Substitutions in an antibody Fv designed against a Clostridium DUF3006 domain-containing protein

Target sequence: MIILNEIVKHDIFGLGIITEVQDHRITVKFEDEIEIKIFLYPEAFEKYLIAANPEIESYVLDELRIKKEQMQLELEEKERESDELKEKIEKISNVKKKRVTKSRKK

Starting design: VH: EVQLVQSGRGLVRPGGSLRLSCAASGFTSNTLYMSWVRQGPGMGLEWVSTIRLIGGRTYYVDSVKGRFTISRDNSKDTLFLHMTSLRAEDTAVYYCAKLPTGGPSDRDSDSWGQGTLVTVSS VL: DIVMTQSPSTLSASVGDRVTITCRASQSIFLFLAWYQQKPGKAPKLLMYKASSLHTGVPSRFSGSGSGTEFTLTISSLQTDDFATYYCQKDYFGPITFGPGTKVEIK

Co-folded model of the target and the binder:
Amino acid sequence: MIILNEIVKHDIFGLGIITEVQDHRITVKFEDEIEIKIFLYPEAFEKYLIAANPEIESYVLDELRIKKEQMQLELEEKERESDELKEKIEKISNVKKKRVTKSRKK
Amino acid sequence: EVQLVQSGRGLVRPGGSLRLSCAASGFTSNTLYMSWVRQGPGMGLEWVSTIRLIGGRTYYVDSVKGRFTISRDNSKDTLFLHMTSLRAEDTAVYYCAKLPTGGPSDRDSDSWGQGTLVTVSS
Amino acid sequence: DIVMTQSPSTLSASVGDRVTITCRASQSIFLFLAWYQQKPGKAPKLLMYKASSLHTGVPSRFSGSGSGTEFTLTISSLQTDDFATYYCQKDYFGPITFGPGTKVEIK
Repeated sequence: MIILNEIVKHDIFGLGIITEVQDHRITVKFEDEIEIKIFLYPEAFEKYLIAANPEIESYVLDELRIKKEQMQLELEEKERESDELKEKIEKISNVKKKRVTKSRKK
Repeated sequence: EVQLVQSGRGLVRPGGSLRLSCAASGFTSNTLYMSWVRQGPGMGLEWVSTIRLIGGRTYYVDSVKGRFTISRDNSKDTLFLHMTSLRAEDTAVYYCAKLPTGGPSDRDSDSWGQGTLVTVSS
Repeated sequence: DIVMTQSPSTLSASVGDRVTITCRASQSIFLFLAWYQQKPGKAPKLLMYKASSLHTGVPSRFSGSGSGTEFTLTISSLQTDDFATYYCQKDYFGPITFGPGTKVEIK
């Protein structure tokens, strides 16, 4: 789906046109603004931008949903890996405590 | 296929409050918007409110702004319309709806609840 | 805000007639218009989306045309099942807006 030249709306800046699309960013020229504005893509569509064309709106929100789901899965994996590491460190620490206790009794 | 089941009817005095509910089932993961549409006695359809499911952005017709709140229960796929400061002109059948938004084929369909009659009368 | 209007408000017709209903928007909505049919006591149902795309299961006697500010719904040969009220609805930016409706009645 090509989003270049699509019309968007911002609550503060009003109506604008996407004039450049790169990687994770879009450039928007708003009617009443001299300066162009740069937004994260697709994240800006969560709270800041609405696309006029419902086909584009559906496309960008679907991309946003997918990106958010992927980021959540990656966060959950990192937390699981961290918890597993903490458990292993705790087991090692408990083994060292038992060795120290045995040595003192001798 | 989205299925929408609404709450029963409500009779409320002017100035009162009422909360409508709409339980969704089926394939709601592809649904981007949910709406409330009302129809007064002998009147046409009037859009009332929409919620954009990702991000939770909400929209209201001017006549209900500050009085009505659309929301959903993230855990149960249930849509709500919380209505306060009700007026006689709010008397209508209220539909919850999934309306087409254009774009990919899953968004070219509609689903409507059965309607909930709200009567605001002394 | 974009205001939607419909004409005529009421239309009397006989089975077999060609029926045309017009919807107008106060500003361009490009192709982003839907048509709904509603019978008394029932929820509306989608007929057309994106001005001219026929919804699944809708008879081919229904067709839509137009873009920008003027749109038409046409029933090529009216059937008894088609006596109903028809609403247009914009699907372009922000708030959804319905037209006031066109009631198609038996002549």

The target is a DUF3006 domain-containing protein from Clostridium, or possibly one domain of it. The site combines strand residues Ile7 to Lys9 and Leu15, loop residues Asp11 and Leu49 to Asn53, and helical residues at Phe45 to Lys47 and between Pro54 and Arg65. Binder residues carry H: for the heavy chain or L: for the light chain, and target residues have no prefix. Numbering is sequential along each chain and follows no antibody scheme.

Initially, the heavy chain's CDR-H1 and CDR-H2 loops meet the helix around Glu57 and Leu61, while the light chain covers the strands and the stretch around Ala52. Each step modifies the working design, the best one so far. All structures and outcomes here are computed, not measured, and real binding may differ.

Step 1 changes H:Ser29 to Tyr, H:Leu32 to Thr and H:Gly102 to Thr. The modelled interaction gets weaker, so the starting design stays. H:Leu32 originally rests against Ser58 and Leu61, while the other two residues only graze the target. Threonine may cover that helix less well, but the variant cannot be placed reliably and no single substitution can be blamed.

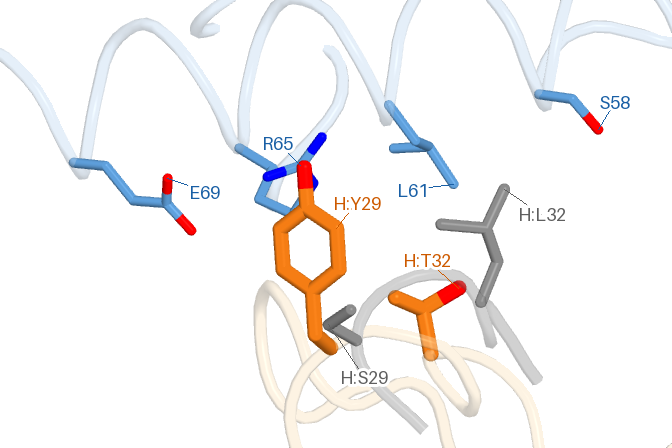
H:Leu32 to Thr and H:Ser29 to Tyr, overlaid on the earlier pose near Ser58, Leu61 and Arg65, with old side chains gray, new ones orange and target residues blue. In every panel, a dashed line is a polar contact in that particular model; a bond that most other predictions lack is treated as absent in the text.

Step 2, H:Asp106 to Gly in CDR-H3, is predicted to be beneficial and enters the working design. Neither residue makes lasting contact with the target, so the contacts do not explain the gain. Removing a charge or freeing the loop's backbone may help indirectly.

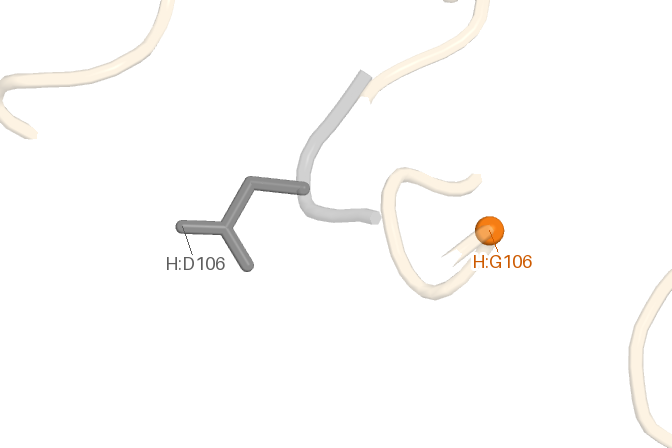
H:Asp106 to Gly, with no target residue near enough to draw.

Step 3 combines H:Tyr33 to Leu, L:Phe30 to Tyr and L:Tyr92 to Phe. The set is predicted to be deleterious and is dropped. H:Tyr33 lies against Glu57 and hydrogen-bonds to it, whereas leucine, with no hydroxyl, loses touch. L:Tyr30 adds Ala52 and Asn53 to its Ile7 contact, and L:Phe92 moves from Ala52 to Ile7 and Leu15. The whole binder sits differently, which obscures the cause.

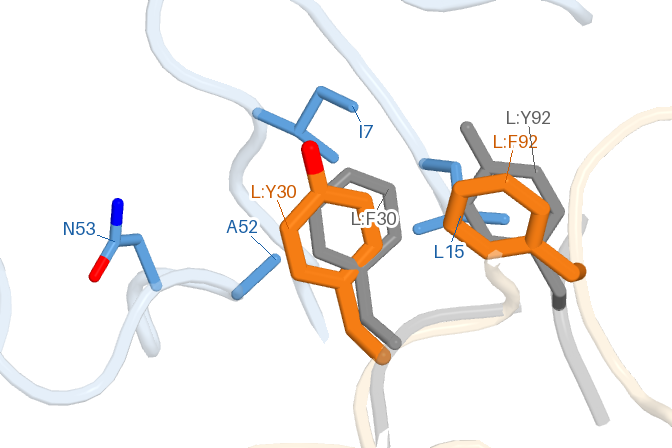
L:Phe30 to Tyr and L:Tyr92 to Phe, overlaid on the new pose with Ile7, Leu15, Ala52 and Asn53.

In step 4, H:Leu32 to Glu and H:Thr101 to Tyr make the modelled interaction much weaker, and neither is kept. The variant's position is uncertain. Glutamate puts a charge where leucine meets Ser58 and Leu61, on an already acidic helix, and tyrosine may crowd a spot where threonine just brushes Pro54, Glu55 and Ser58.

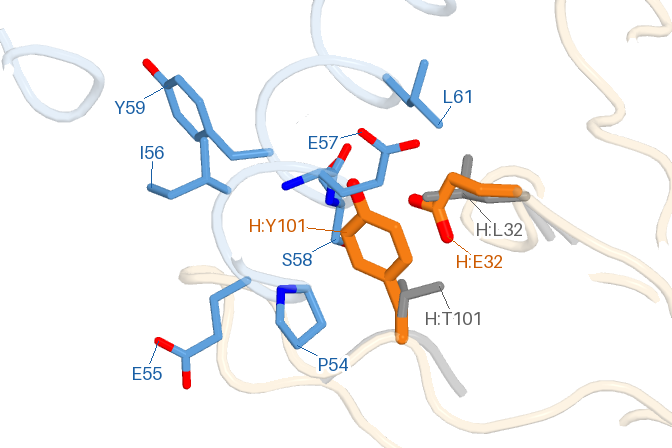
H:Thr101 to Tyr and H:Leu32 to Glu, overlaid on the earlier pose beside Pro54, Glu55, Ser58 and Leu61.

Step 5 makes three substitutions: H:Leu32 to Tyr, H:Leu99 to Phe and L:Phe32 to Leu. The modelled interaction gets stronger, and all three carry forward. H:Tyr32 still touches Leu61, now also lies against Asp62, and hydrogen-bonds to Asp62, Arg65 and the backbone of Leu61 and Asp62. A ring tipped with a hydroxyl plausibly suits this partly nonpolar, partly charged surface, though its effect is not isolated. H:Phe99, like the leucine before it, makes no stable contact, and L:Leu32 keeps Asn53 but loses Pro54. Nearby, H:Ile54 trades Leu64 and Arg65 for Glu46, and H:Tyr59 leaves Ile50.

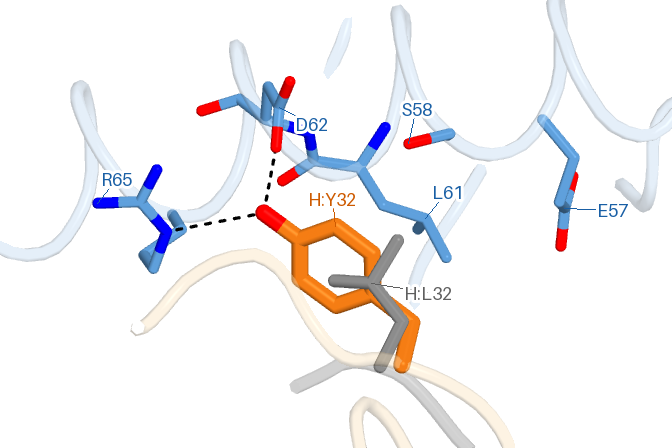
H:Leu32 to Tyr beside Glu57, Ser58, Leu61, Asp62 and Arg65.

Step 6 changes H:Ser29 to Trp, H:Ile54 to His and H:Arg57 to His. This is predicted to be strongly deleterious and is discarded. In the working design, H:Ser29 hydrogen-bonds to Arg65, H:Ile54 touches Glu46 and Leu61, and H:Arg57 forms a salt bridge with Asp11 while contacting Ile50 and the Lys47 backbone. No dependable complex emerges for the variant. Histidine, shorter than arginine and mostly uncharged, would probably serve Asp11 poorly, but any of the three could be responsible.

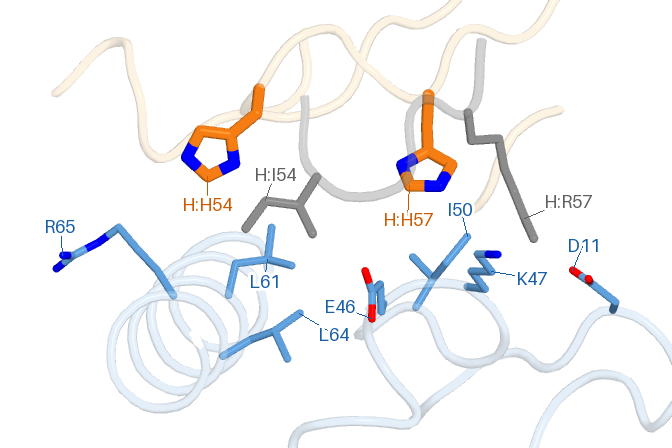
H:Arg57 to His and H:Ile54 to His near Asp11, Glu46, Lys47, Ile50 and Leu61.

Step 7, H:Tyr32 to Lys, weakens the modelled interaction, so tyrosine stays. Lysine lies along Ser58 and Leu61 and forms a salt bridge with Asp62, and H:Tyr59 regains Ile50. However, tyrosine's hydrogen bonds to Arg65 and the helix backbone disappear, as does the bond from the H:Ser29 backbone to Arg65. A complementary charge apparently does not make up for what the ring offers.

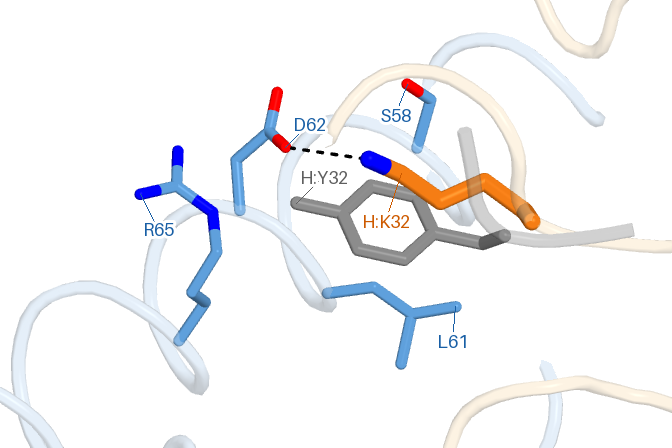
H:Tyr32 to Lys with Ser58, Leu61, Asp62 and Arg65.

Step 8 pairs H:Gly55 to Asn with L:Gly94 to Thr. The pair is predicted to be beneficial and joins the working design. Where glycine only skims Glu46 and Lys47, H:Asn55 rests on Glu46 and hydrogen-bonds to its backbone, a natural role for a small neutral amide. L:Thr94 exchanges a faint contact with Ala52 for one with Lys9. Meanwhile H:Ile54 shifts from Glu46 to Leu64, and H:Arg57 releases Lys47 and Ile50. Asparagine looks the likelier contributor, although replacing either glycine could also steady its loop.

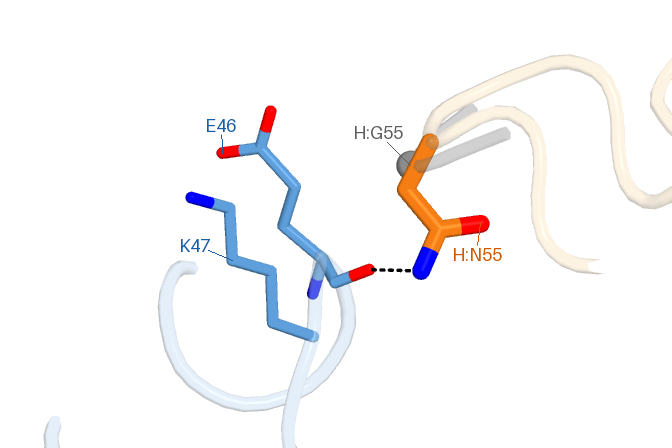
H:Gly55 to Asn next to Glu46 and Lys47.

Step 9 introduces H:Arg52 to Glu, H:Asn55 to Lys and L:Asp91 to Val. The modelled interaction becomes far weaker, and none is retained. H:Arg52 normally pairs with Glu57, hydrogen-bonds to the backbone of Phe45 and Glu46, and touches Ile50 and Leu61. Glutamate cannot donate those bonds and would likely repel Glu57. The other substitutions put contacts with Glu46 and Pro54 at risk, and without a trustworthy structure the explanation remains tentative.

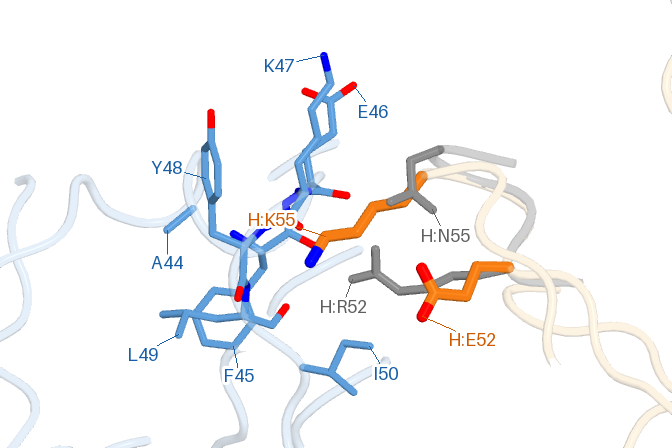
H:Arg52 to Glu and H:Asn55 to Lys, overlaid on the earlier pose beside Ala44 through Ile50.

Step 10, H:Pro104 to Tyr, is predicted to be highly deleterious, and proline stays. Proline has no regular partner on the target, whereas tyrosine reaches Glu55. H:Ile54 also gains Glu46 and L:Leu32 gains Pro54, but L:Phe30 loses Ile7 and L:Phe93 loses Ile7 and Val8. Proline may hold CDR-H3 in a shape that lets the light chain settle on the nonpolar strand residues.

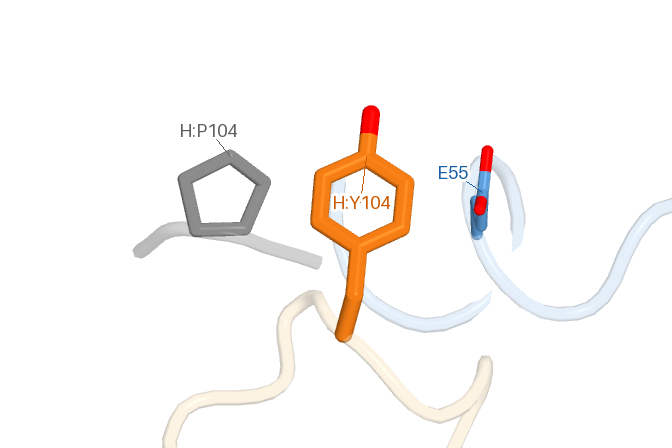
H:Pro104 to Tyr, overlaid on the new pose with Glu55.

In step 11, H:Arg52 to Leu and L:Phe30 to Gly leave the modelled interaction much weaker, and both are dropped. The binder finds no convincing placement. Leucine cannot reproduce arginine's salt bridge or its hydrogen bonds to the target backbone, and glycine removes the ring that covers Ile7. Together with step 9, this suggests that H:Arg52 matters, though neither step changes it alone.

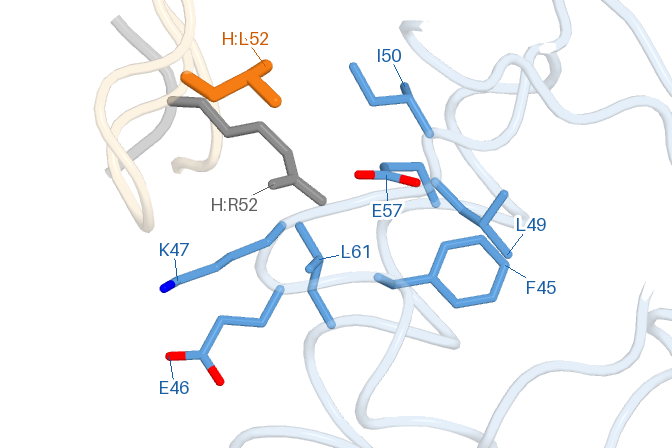
H:Arg52 to Leu among Phe45, Glu46, Ile50, Glu57 and Leu61.

Step 12 changes H:Ser29 to Asp and L:Tyr92 to Asn. The predicted effect is strongly deleterious, so the working design stands. Serine simply touches Arg65, while aspartate adds a salt bridge and a backbone hydrogen bond to it but sits near the negative Glu69. L:Asn92 still meets Ala52, now joined by L:Leu32, yet L:Asp91 loses Pro54, and L:Phe93 loses Ile7 and its backbone bond with Ala52. Repulsion, a disturbed CDR-L3 or both may outweigh the new bridge.

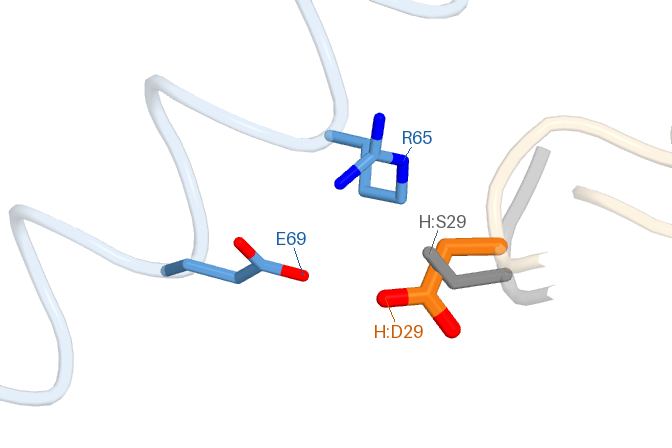
H:Ser29 to Asp with Arg65 and Glu69.

Step 13, H:Thr31 to Ile, is predicted to be neutral and is not adopted. Neither side chain engages the target consistently. H:Ser29 slips off Arg65 at little apparent cost, which suggests that this contact is minor.

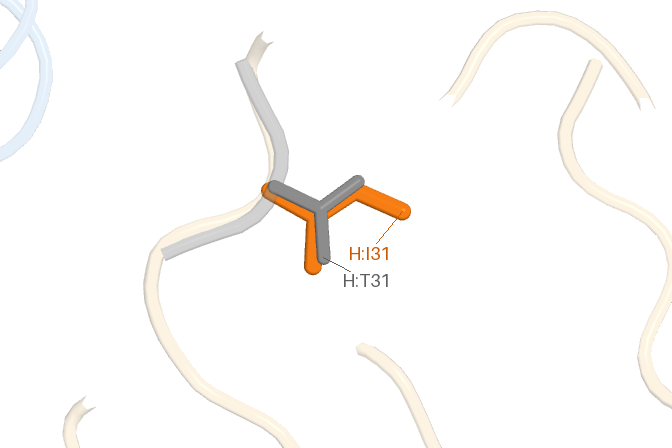
H:Thr31 to Ile, with no target residue within drawing range.

With H:Tyr32 to His in step 14, the modelled interaction is essentially unchanged, and tyrosine is retained. Histidine preserves the packing against Ser58, Leu61 and Asp62 and the hydrogen bond to Asp62, but not the bonds to Arg65 or the helix backbone. A polar ring that reaches Asp62 therefore seems sufficient.

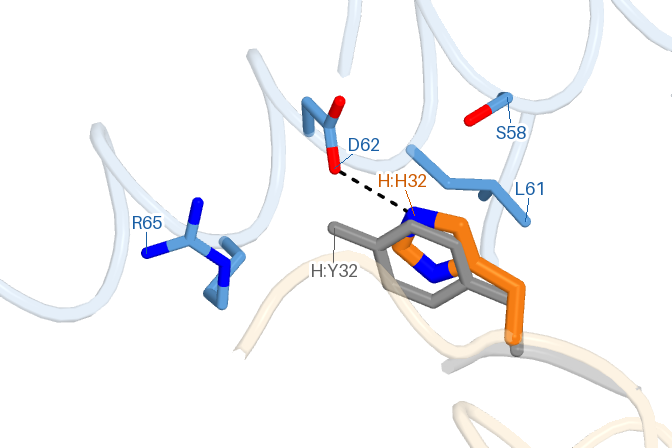
H:Tyr32 to His against Ser58, Leu61, Asp62 and Arg65.

Step 15 repeats H:Tyr32 to His and adds L:Tyr92 to Phe. The modelled interaction gets much weaker, and the pair is rejected. Histidine makes the same contacts as in step 14, which points to the lost L:Tyr92 hydroxyl, alone or in combination with histidine. Phenylalanine still lies against Ala52, so the contacts do not show why.

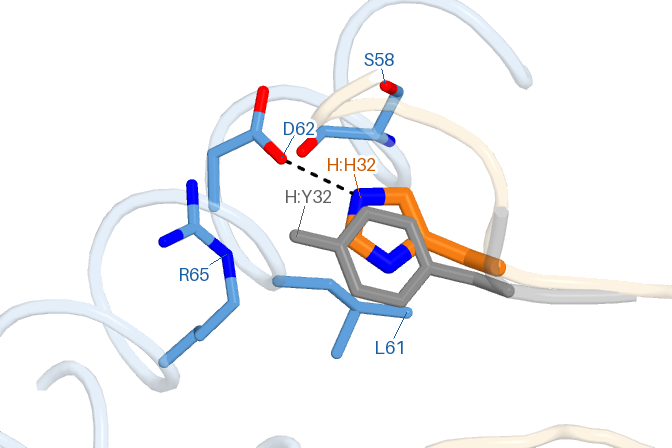
H:Tyr32 to His in the paired variant, with Ser58, Leu61, Asp62 and Arg65.

Step 16 combines H:Ser29 to Pro and L:Phe30 to Ser. The prediction is neutral, and neither carries forward. Proline stays against Arg65 and adds a backbone hydrogen bond to it, while serine gives up phenylalanine's contact with Ile7. Either both positions are tolerant, or a gain offsets a loss.

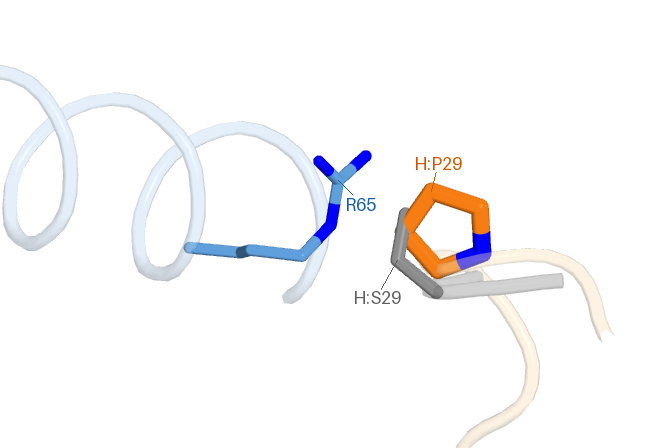
H:Ser29 to Pro beside Arg65.

In step 17, H:Tyr32 to Gly and H:Asn55 to Gly sharply weaken the modelled interaction and are discarded. Packing and hydrogen bonds at these positions shrink to glancing contacts with Leu61 and Glu46. H:Arg52 also loses Ile50, and H:Ser29 loses Arg65. H:Thr31 and H:Ile54 now reach Arg65 and H:Arg57 bonds to the Lys47 backbone, but these gains apparently cannot replace the missing side chains.

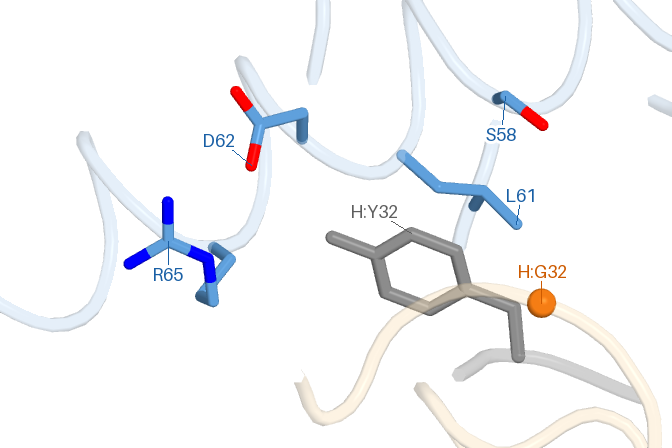
H:Tyr32 to Gly facing Ser58, Leu61, Asp62 and Arg65.

Step 18 changes H:Thr31 to Ile, H:Arg57 to Lys and L:Phe93 to Gly. The set is predicted to be strongly deleterious and is not kept. H:Ile31, neutral on its own, still lacks a stable contact, and H:Lys57 preserves the Asp11 salt bridge. L:Gly93 keeps its backbone bond with Ala52 but loses all of phenylalanine's packing across the strands and loop, the most likely cause. Contacts from H:Ser29 to Arg65 and L:Asp91 to Pro54 also go, while L:Leu32 gains Pro54.

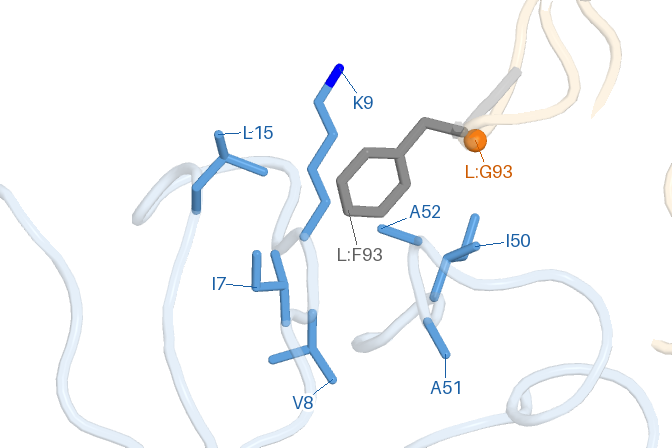
L:Phe93 to Gly with Ile7, Val8, Lys9, Leu15, Ile50, Ala51 and Ala52.

The best design overall is the one from step 8, with a modelled interaction far stronger than at the start and a confidently predicted interface. It carries H:Leu32 to Tyr, H:Gly55 to Asn, H:Leu99 to Phe, H:Asp106 to Gly, L:Phe32 to Leu and L:Gly94 to Thr.

Final design: VH: EVQLVQSGRGLVRPGGSLRLSCAASGFTSNTYYMSWVRQGPGMGLEWVSTIRLINGRTYYVDSVKGRFTISRDNSKDTLFLHMTSLRAEDTAVYYCAKFPTGGPSGRDSDSWGQGTLVTVSS VL: DIVMTQSPSTLSASVGDRVTITCRASQSIFLLLAWYQQKPGKAPKLLMYKASSLHTGVPSRFSGSGSGTEFTLTISSLQTDDFATYYCQKDYFTPITFGPGTKVEIK

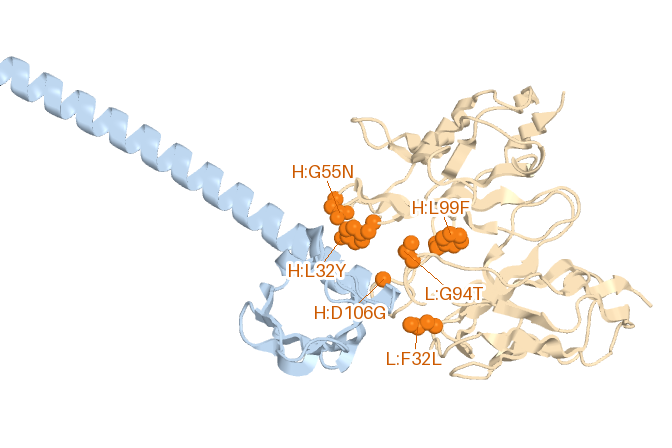
The final complex, with the target pale blue, the binder pale orange and side chains that differ from the start as orange spheres.

For this target, the predictions favor a large nonpolar side chain, as in L:Phe93, on the patch around Ile7, Val8, Leu15 and Ile50, with L:Tyr92 and its hydroxyl alongside. On the helix at Ser58, Leu61 and Asp62, they favor a ring that can hydrogen-bond, either H:Tyr32 or H:His32. Glu57 is met by H:Tyr33 and the positive H:Arg52, the backbone around Glu46 by H:Arg52 and the amide of H:Asn55, and Asp11 by the positive H:Arg57. Apart from the ring on the helix, these preferences rest on contacts and on substitutions made in groups.

The predictions also favor H:Pro104 and H:Gly106 in CDR-H3, although neither contacts the target steadily, while H:Ser29, H:Thr31 and L:Phe30 appear to allow some variation. They disfavor cutting the main contact residues down to glycine, placing negative charge near the acidic helix, and gaining an isolated contact or salt bridge at the expense of the light chain's fit on the nonpolar patch.